# Minibinder mutations against an archaeal PUA-like domain

The target was the rRNA small subunit methyltransferase F RNA-binding PUA-like domain-containing protein from Archaea.

Target sequence: MKIEILNKAKKKKIIQNLEEFGIKKIPELLVRTGRERIRAYSGSLSTEEIYDLWRILPIEGVGLYVAKDAINKKIGKQETRISLDGLHTWKDQITQKIITLTEEQEEEWFKGKNIELTDEQQKENFEGFVIIKSSDKKDFIGTGKIGDIGKTIYAFLPKERRRKSQTI

Starting minibinder: QIEMDNNIKLKVNEETLKKAAKRLEGKSSSITIRFYKILIDALDAQIENASPAEKEILERRKKKVEEYMEEASQ

The predicted pose of the binder on its target:
Amino acid sequence: MKIEILNKAKKKKIIQNLEEFGIKKIPELLVRTGRERIRAYSGSLSTEEIYDLWRILPIEGVGLYVAKDAINKKIGKQETRISLDGLHTWKDQITQKIITLTEEQEEEWFKGKNIELTDEQQKENFEGFVIIKSSDKKDFIGTGKIGDIGKTIYAFLPKERRRKSQTI
Amino acid sequence: QIEMDNNIKLKVNEETLKKAAKRLEGKSSSITIRFYKILIDALDAQIENASPAEKEILERRKKKVEEYMEEASQ
Repeated sequence: MKIEILNKAKKKKIIQNLEEFGIKKIPELLVRTGRERIRAYSGSLSTEEIYDLWRILPIEGVGLYVAKDAINKKIGKQETRISLDGLHTWKDQITQKIITLTEEQEEEWFKGKNIELTDEQQKENFEGFVIIKSSDKKDFIGTGKIGDIGKTIYAFLPKERRRKSQTI
Repeated sequence: QIEMDNNIKLKVNEETLKKAAKRLEGKSSSITIRFYKILIDALDAQIENASPAEKEILERRKKKVEEYMEEASQ
């Protein structure tokens, strides 16, 4: 696997893309793995030590997967989506573009279904990625994307996080 | 017990261990010990999920890394 530890300029670009959610400071080293995945490394190894280890051993991952950073080819714009681990890592900074689900919406979310927004939720006029908050307001539970002219949240809940036995 | 830093994910086999030992020749004792501790943590994760036959092989590799680490501390 190919890795790149982001320099100051590239890290600043990621922070700029995440400012819409309230994230202003990322103390971790950011590591790009492959084309789109951003990982956050908070351990004690230096940049040089990480590259040395990578050259010695086939590293499967460096840091927690915190964001997907890709160009949306349809509109030619950079889009940065926070992963579930990214939401947990930066939860104290996330204060914007949050949609709290109702209990009924949350049930559908964990089935992996897209969410139909209420009129009140639509008043925020969010576009692009949004942060999804549990109905009890305690936890961030994922990231979604606004679609259908502001009426729908498209879900990105990984299959391993979906409830498999929904009737029991 | 504490969530050991899961920031580095890797798998250890005989070839990668040989490369690690060679690459660590001439490094300071502290760096060498630190890298071997990372290899031990990776091996422990592999052992946790391994079949009984695989566990025997992995435990032998772990013991070898521990020997390398002891040598580096002298």

All structures and effects on binding were computed, and none was measured.

Step 1. The binder first received p.Thr16Asn/p.Arg34Phe/p.Glu56Lys. Thr16 had touched target Leu57 and Pro58, and Glu56 had no steady contact. Arg34 had hydrogen-bonded to target Ser44, lain against Leu45 and formed a salt bridge with Glu49. Predicted affinity was essentially unchanged, so the starting design stayed the parent. Asn16 kept the same neighbours, while Phe34 rested on target Leu45 and Glu49, perhaps replacing polar bonds with comparable packing.

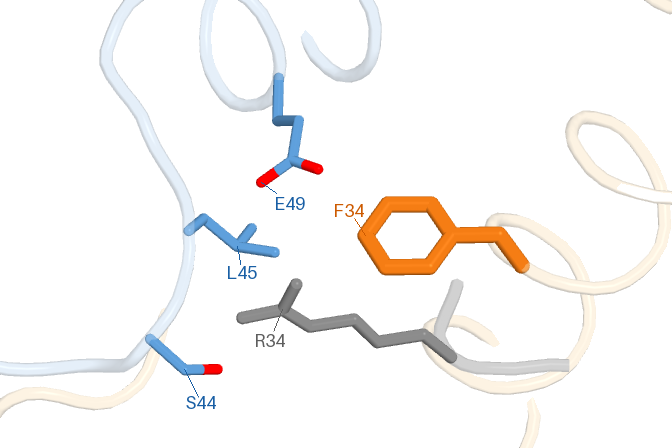
Binder p.Arg34Phe near target Ser44, Leu45 and Glu49, with the old side chain gray, the new one orange and target residues blue. The close-ups each come from a single predicted structure, whose polar contacts are dashed; a bond that most other predictions lack is treated as absent in the text.

Step 2. p.Asn7His changed a loop residue that touched target Tyr41 and hydrogen-bonded to the backbones of Ser42 and Gly63. No change in affinity was expected, and the parent stood. His7 moved toward target Leu64 but kept the Gly63 bond, which uses only main-chain atoms.

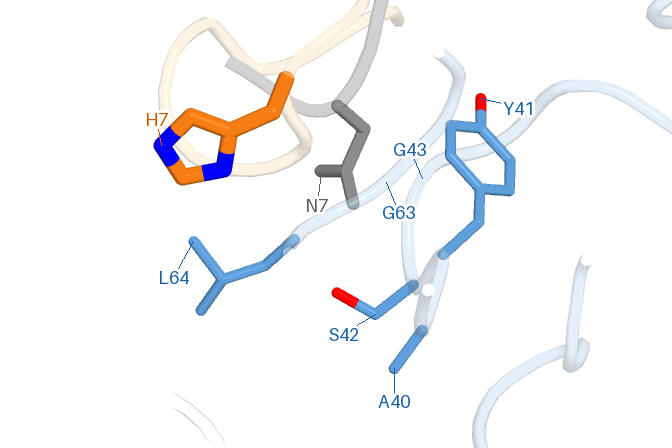
Binder p.Asn7His near target Tyr41, Ser42, Gly63 and Leu64.

Step 3. p.Asn7Asp/p.Ile8Pro/p.Lys11Ala altered that loop, the adjoining strand and the residue just beyond it. Ile8 had nestled among target Tyr41, Leu45, Leu53 and Val62, and Lys11 had touched Glu60. The variant was predicted to bind more weakly and was dropped. It had no reliable placement on the target. Proline, which distorts strands, was a plausible but unisolated cause.

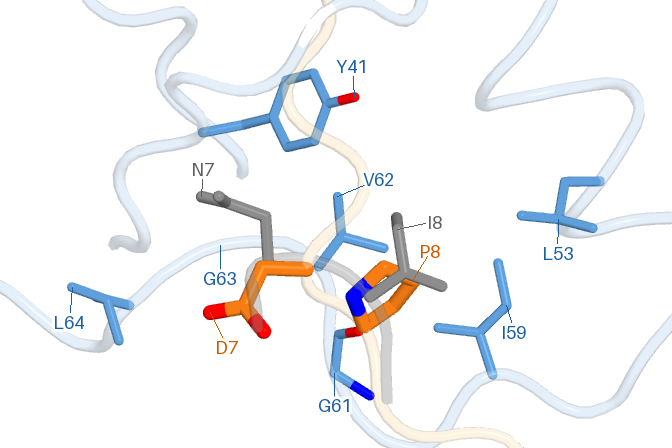
Binder p.Asn7Asp/p.Ile8Pro near target Tyr41, Leu53, Val62 and Gly63.

Step 4. In the second helix, p.Leu39Tyr replaced a side chain resting on target Leu57. Modelled affinity held level, and Leu39 was kept. Tyr39 only grazed that leucine, suggesting that the contact contributed little.

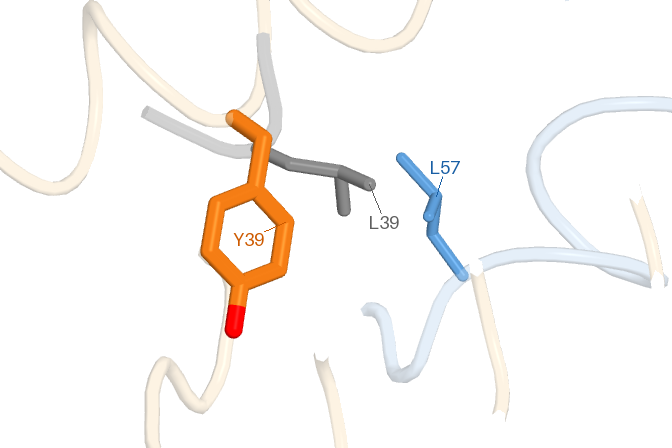
Binder p.Leu39Tyr beside target Leu57.

Step 5. p.Lys9His fell in the strand, where Lys9 paired backbone to backbone with target Glu60 and Gly61. Binding was predicted to be similar, leaving the parent in place. His9 preserved the pairing and added a hydrogen bond to the target's Gly63 backbone. Contacts lost by binder Ile8 and Arg34 may have offset it.

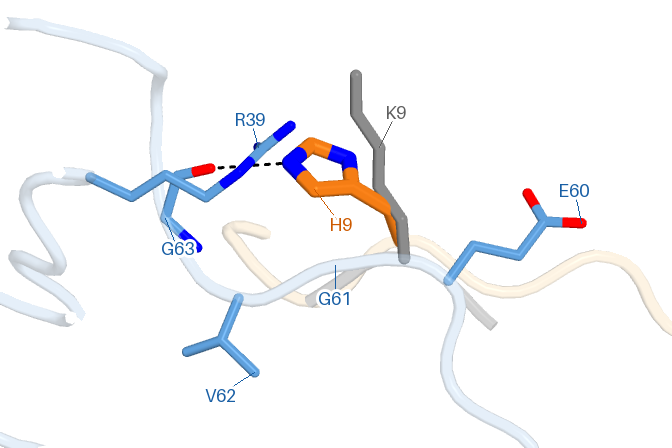
Binder p.Lys9His near target Glu60, Gly61 and Gly63.

Step 6. p.Asn7Gln lengthened the amide side chain beside target Tyr41, Ser42 and Gly63. This was expected to leave affinity much as it was, and it was not adopted. Gln7 still reached all three, so the site appeared to tolerate the extra length.

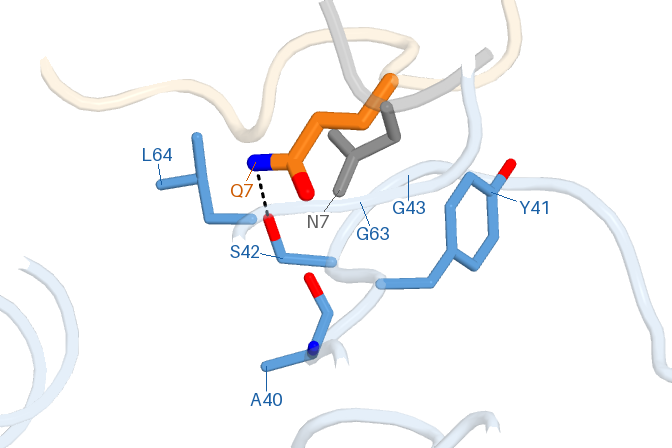
Binder p.Asn7Gln near target Tyr41, Ser42 and Gly63.

Step 7. p.Ile38Leu moved a methyl branch on a second-helix residue that sat against target Leu45 and Leu53. The variant was predicted to bind far more tightly and became the parent. Leu38 itself had no steady target contact, so its own packing did not explain the gain. Elsewhere, binder Asp5 reached target Gly43 and Ser44, and binder Lys11 formed a backbone hydrogen bond with target Pro58, although several other contacts lapsed. Leucine suits helices better than β-branched isoleucine and may have changed how the binder settled.

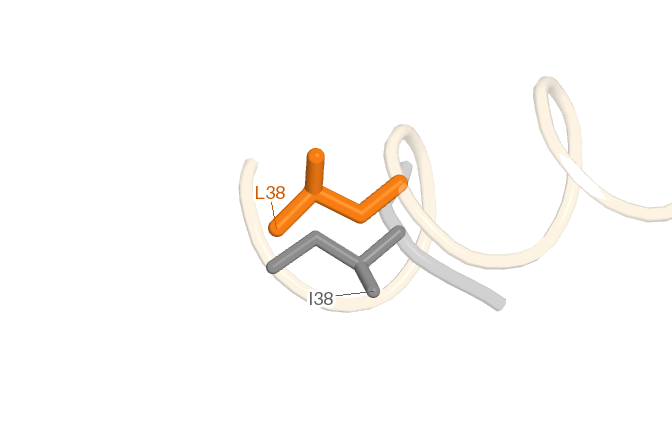
Binder p.Ile38Leu, with no target residue near enough to be drawn.

Step 8. Next came p.Asp5Asn/p.Asn7Leu/p.Leu24Ile. Asp5 had hydrogen-bonded to target Tyr41 and Ser44, Asn7 had contacted Tyr41 and Gly63, and Leu24 had touched Ile56. With predicted affinity about equal, the parent was retained. Asn5 bonded to target Ser42 instead, Leu7 kept the Gly63 backbone bond, and Ile24 almost lost contact. These shifts may have cancelled out.

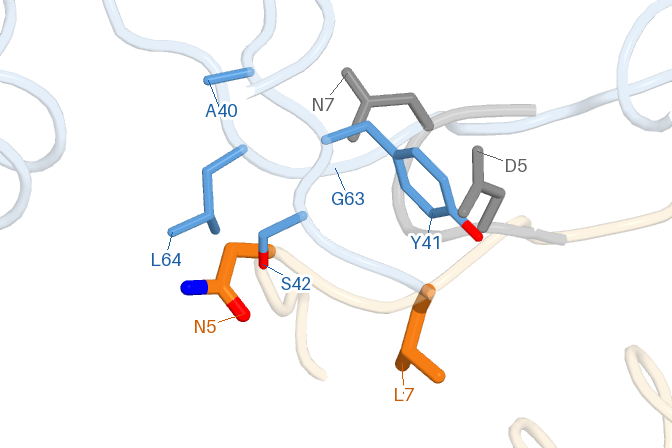
Binder p.Asp5Asn/p.Asn7Leu near target Tyr41, Ser42 and Gly63.

Step 9. p.Phe35Tyr added a hydroxyl to a second-helix ring lying on target Leu53, Ile56 and Leu57. The mutation was expected to enhance affinity and was carried forward. Tyr35 lay against target Asp52 and Ile56, probably a good match for a ring with a polar tip. Binder Leu38 also reached target Glu49, and binder Ile8 reached target Ile59.

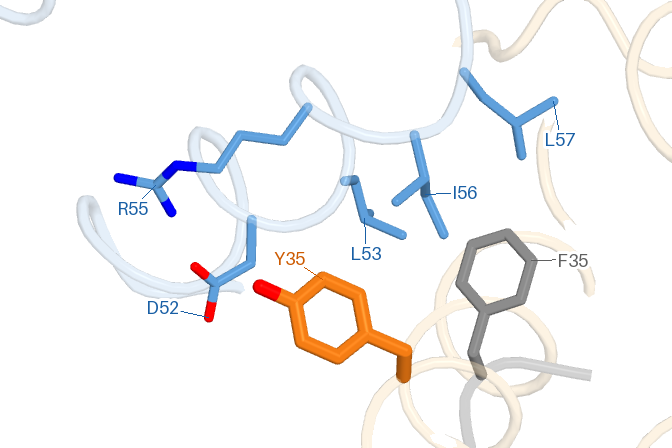
Binder p.Phe35Tyr near target Asp52, Leu53, Ile56 and Leu57.

Step 10. p.Arg23Asp reversed a charge in the first helix, where Arg23 leaned on target Ile56 and hydrogen-bonded to its backbone. Weaker binding was predicted, so Arg23 stayed. Asp23 merely brushed target Arg55. It was probably too short to cover the isoleucine, and a carboxylate cannot donate a hydrogen bond to a backbone carbonyl.

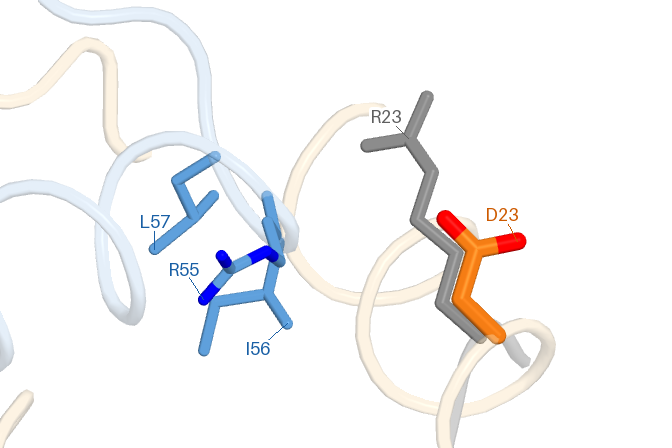
Binder p.Arg23Asp near target Arg55, Ile56 and Leu57.

Step 11. p.Asn6His/p.Leu10Pro/p.Leu24Gln replaced residues that had, respectively, hydrogen-bonded to target Ser42, touched Leu53 and touched Ile56. The set was expected to reduce affinity sharply and was discarded. No dependable binding arrangement emerged. A strand proline was again a suspect, but so was the polar replacement for Leu24.

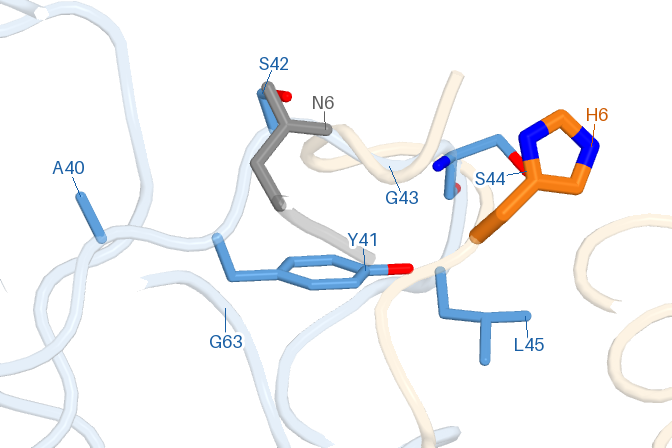
Binder p.Asn6His near target Tyr41, Ser42 and Gly43.

Step 12. In p.Asp5Trp/p.Arg23Tyr/p.Tyr35Leu, the outgoing Asp5 had only skimmed target Gly63 and Leu64. Arg23 and Tyr35 had both contacted target Ile56, and Tyr35 also Asp52. This combination was predicted to bind more weakly and was set aside. The binder shifted: Trp5 found no steady partner, Tyr23 spread over target Asp52, Leu53 and Ile56, and Leu35 touched Leu53. Binder Lys11 lost its bond to target Pro58. The new packing apparently did not repay the lost hydrogen bonds.

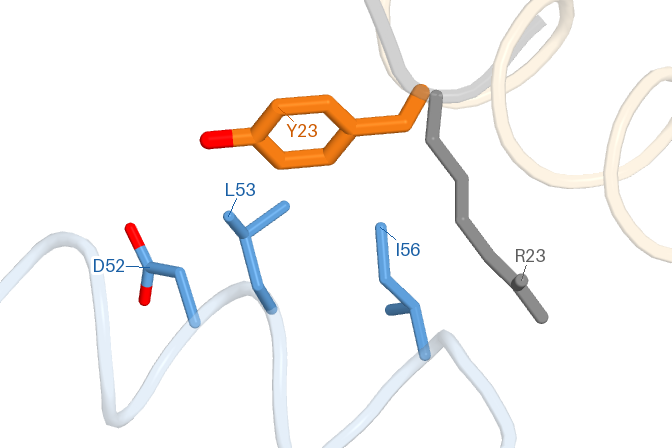
Binder p.Arg23Tyr near target Asp52, Leu53 and Ile56.

Step 13. p.Leu38Gln put an amide where leucine by then touched target Glu49 and Leu53. A large reduction in affinity was expected, and Leu38 remained. Gln38 kept only the Leu53 contact, while binder Leu10 and Arg23 lost their packing on target Leu53 and Ile56, respectively. A polar group probably sat poorly against this hydrophobic patch.

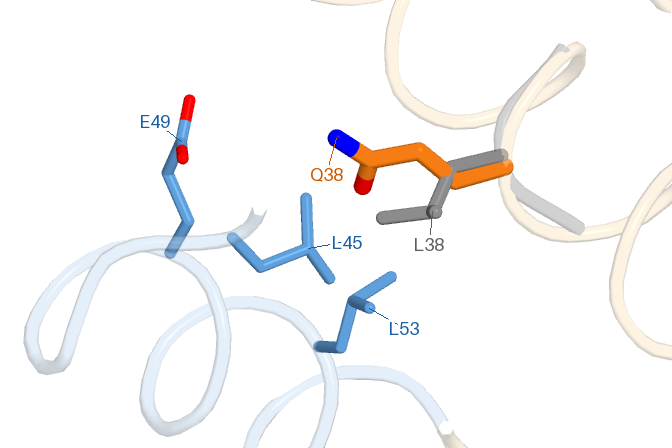
Binder p.Leu38Gln near target Leu45, Glu49 and Leu53.

Step 14. p.Asn6Gln/p.Asn7Ile/p.Thr16Asn followed. Asn6 had hydrogen-bonded to target Ser42, Asn7 had loosely contacted Tyr41 and Gly61 through Gly63, and Thr16 had touched Pro58. Tighter binding was predicted, and all three mutations entered the parent. Gln6 rested on target Gly43, Ile7 restored the Gly63 backbone bond, and Asn16 stayed on Pro58. Binder Asp5 took over the bonding to target Ser42. A better-seated loop was the likely reason, though no single mutation could be credited.

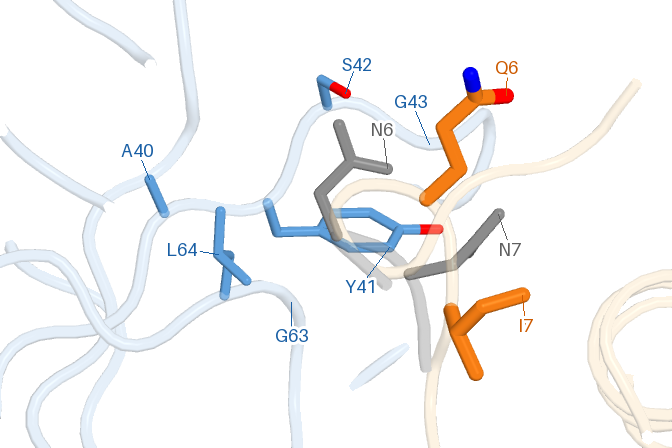
Binder p.Asn6Gln/p.Asn7Ile near target Ser42, Gly43 and Gly63.

Step 15. p.Met4Leu/p.Ile7Met/p.Tyr35Phe changed Met4, which lay on target Leu64, Ile7, bonded to Gly63, and Tyr35, now hydrogen-bonded to Asp52. The variant was predicted to bind much more weakly and was not kept. Leu4 lost steady contact, Met7 lost the backbone bond, and binder Asp5 released target Ser42. Phe35 still packed but lacked the hydroxyl. Both the loop and the helix may have contributed to the decline.

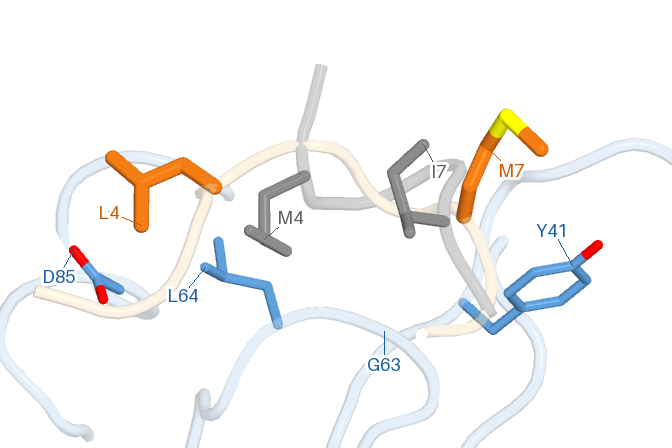
Binder p.Met4Leu/p.Ile7Met near target Tyr41, Gly63 and Leu64.

Step 16. p.Gln6Glu/p.Ile7Ala/p.Lys9Phe altered residues that contacted target Gly43, Gly63 and the Glu60–Gly61 pair, respectively. Together they were expected to reduce affinity greatly, so the parent stood. Glu6 hydrogen-bonded to target Tyr41 and Ser44, while Ala7 and Phe9 kept their backbone bonds and reached Leu64. However, the binder moved, its Asp5 lost backbone bonds with target Ser42, and its Ile8 left target Ile50. That displacement may have outweighed the additions.

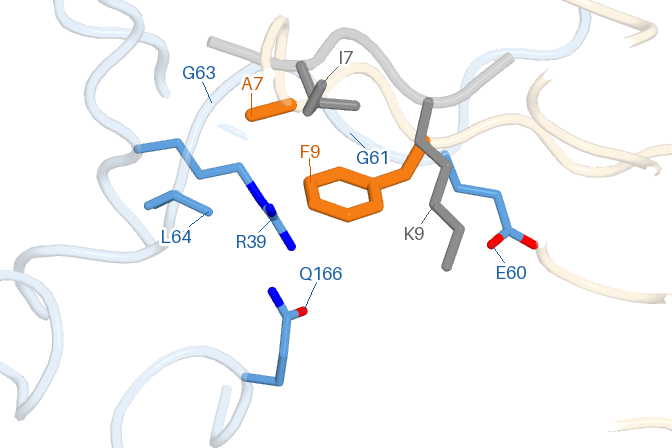
Binder p.Ile7Ala/p.Lys9Phe near target Glu60, Gly61, Gly63 and Leu64.

Step 17. p.Met4Pro replaced the loop residue lying on target Leu64. Predicted affinity scarcely moved, and Met4 was retained. Pro4 kept the contact, suggesting that proline was tolerable here, outside the strand.

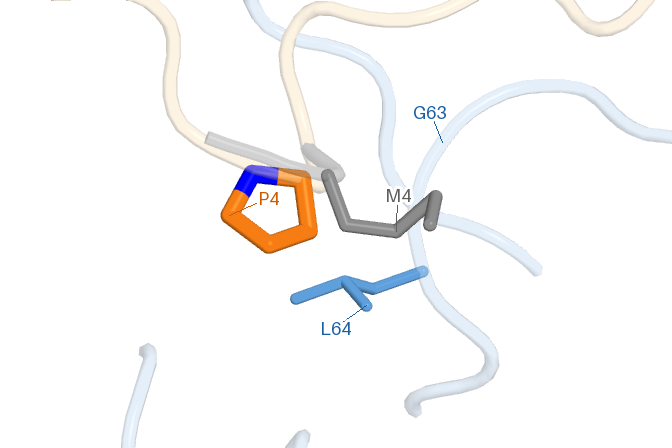
Binder p.Met4Pro near target Gly63 and Leu64.

The best design was that of step 14, carrying p.Asn6Gln/p.Asn7Ile/p.Thr16Asn/p.Phe35Tyr/p.Ile38Leu. It had a confidently modelled interface and was predicted to bind far more tightly than the starting design.

Final sequence: QIEMDQIIKLKVNEENLKKAAKRLEGKSSSITIRYYKLLIDALDAQIENASPAEKEILERRKKKVEEYMEEASQ

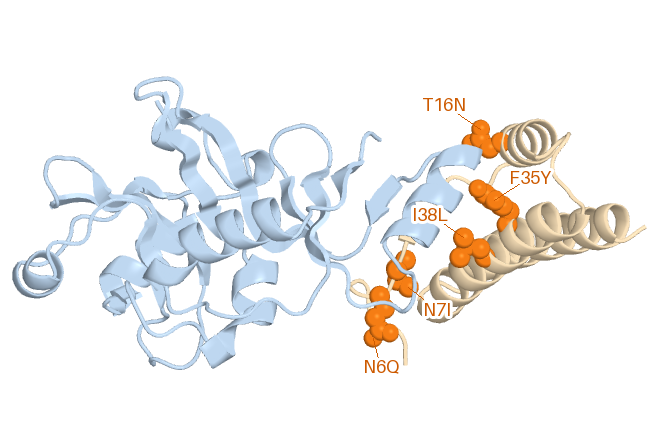
The whole final complex, with the target pale blue, the binder pale orange and side chains that differ from the start as orange spheres.

The predictions favored a binder with an extended segment bonded along the target's backbone: Asp5 to target Ser42, Ile7 to Gly63, Lys9 to Glu60 and Gly61, and Lys11 to Pro58. Within it, hydrophobic Ile8 sat among target Tyr41, Leu45, Ile50, Ile59 and Val62, and Leu10 covered Leu53. On the binder's helices, the clearest preferences were leucine at 38, over both isoleucine and glutamine, and tyrosine at 35, with its ring on target Ile56 and its hydroxyl near Asp52. Position 23 favored a long hydrogen-bond donor such as arginine. Binder positions 4, 7, 9 and 39 each tolerated at least one single substitution.

The predictions argued against glutamine at 38 and aspartate at 23. Less certainly, because these were only tried in combination, they also disfavored proline in the strand and changes that shifted the binder or pulled its loop off target Ser42.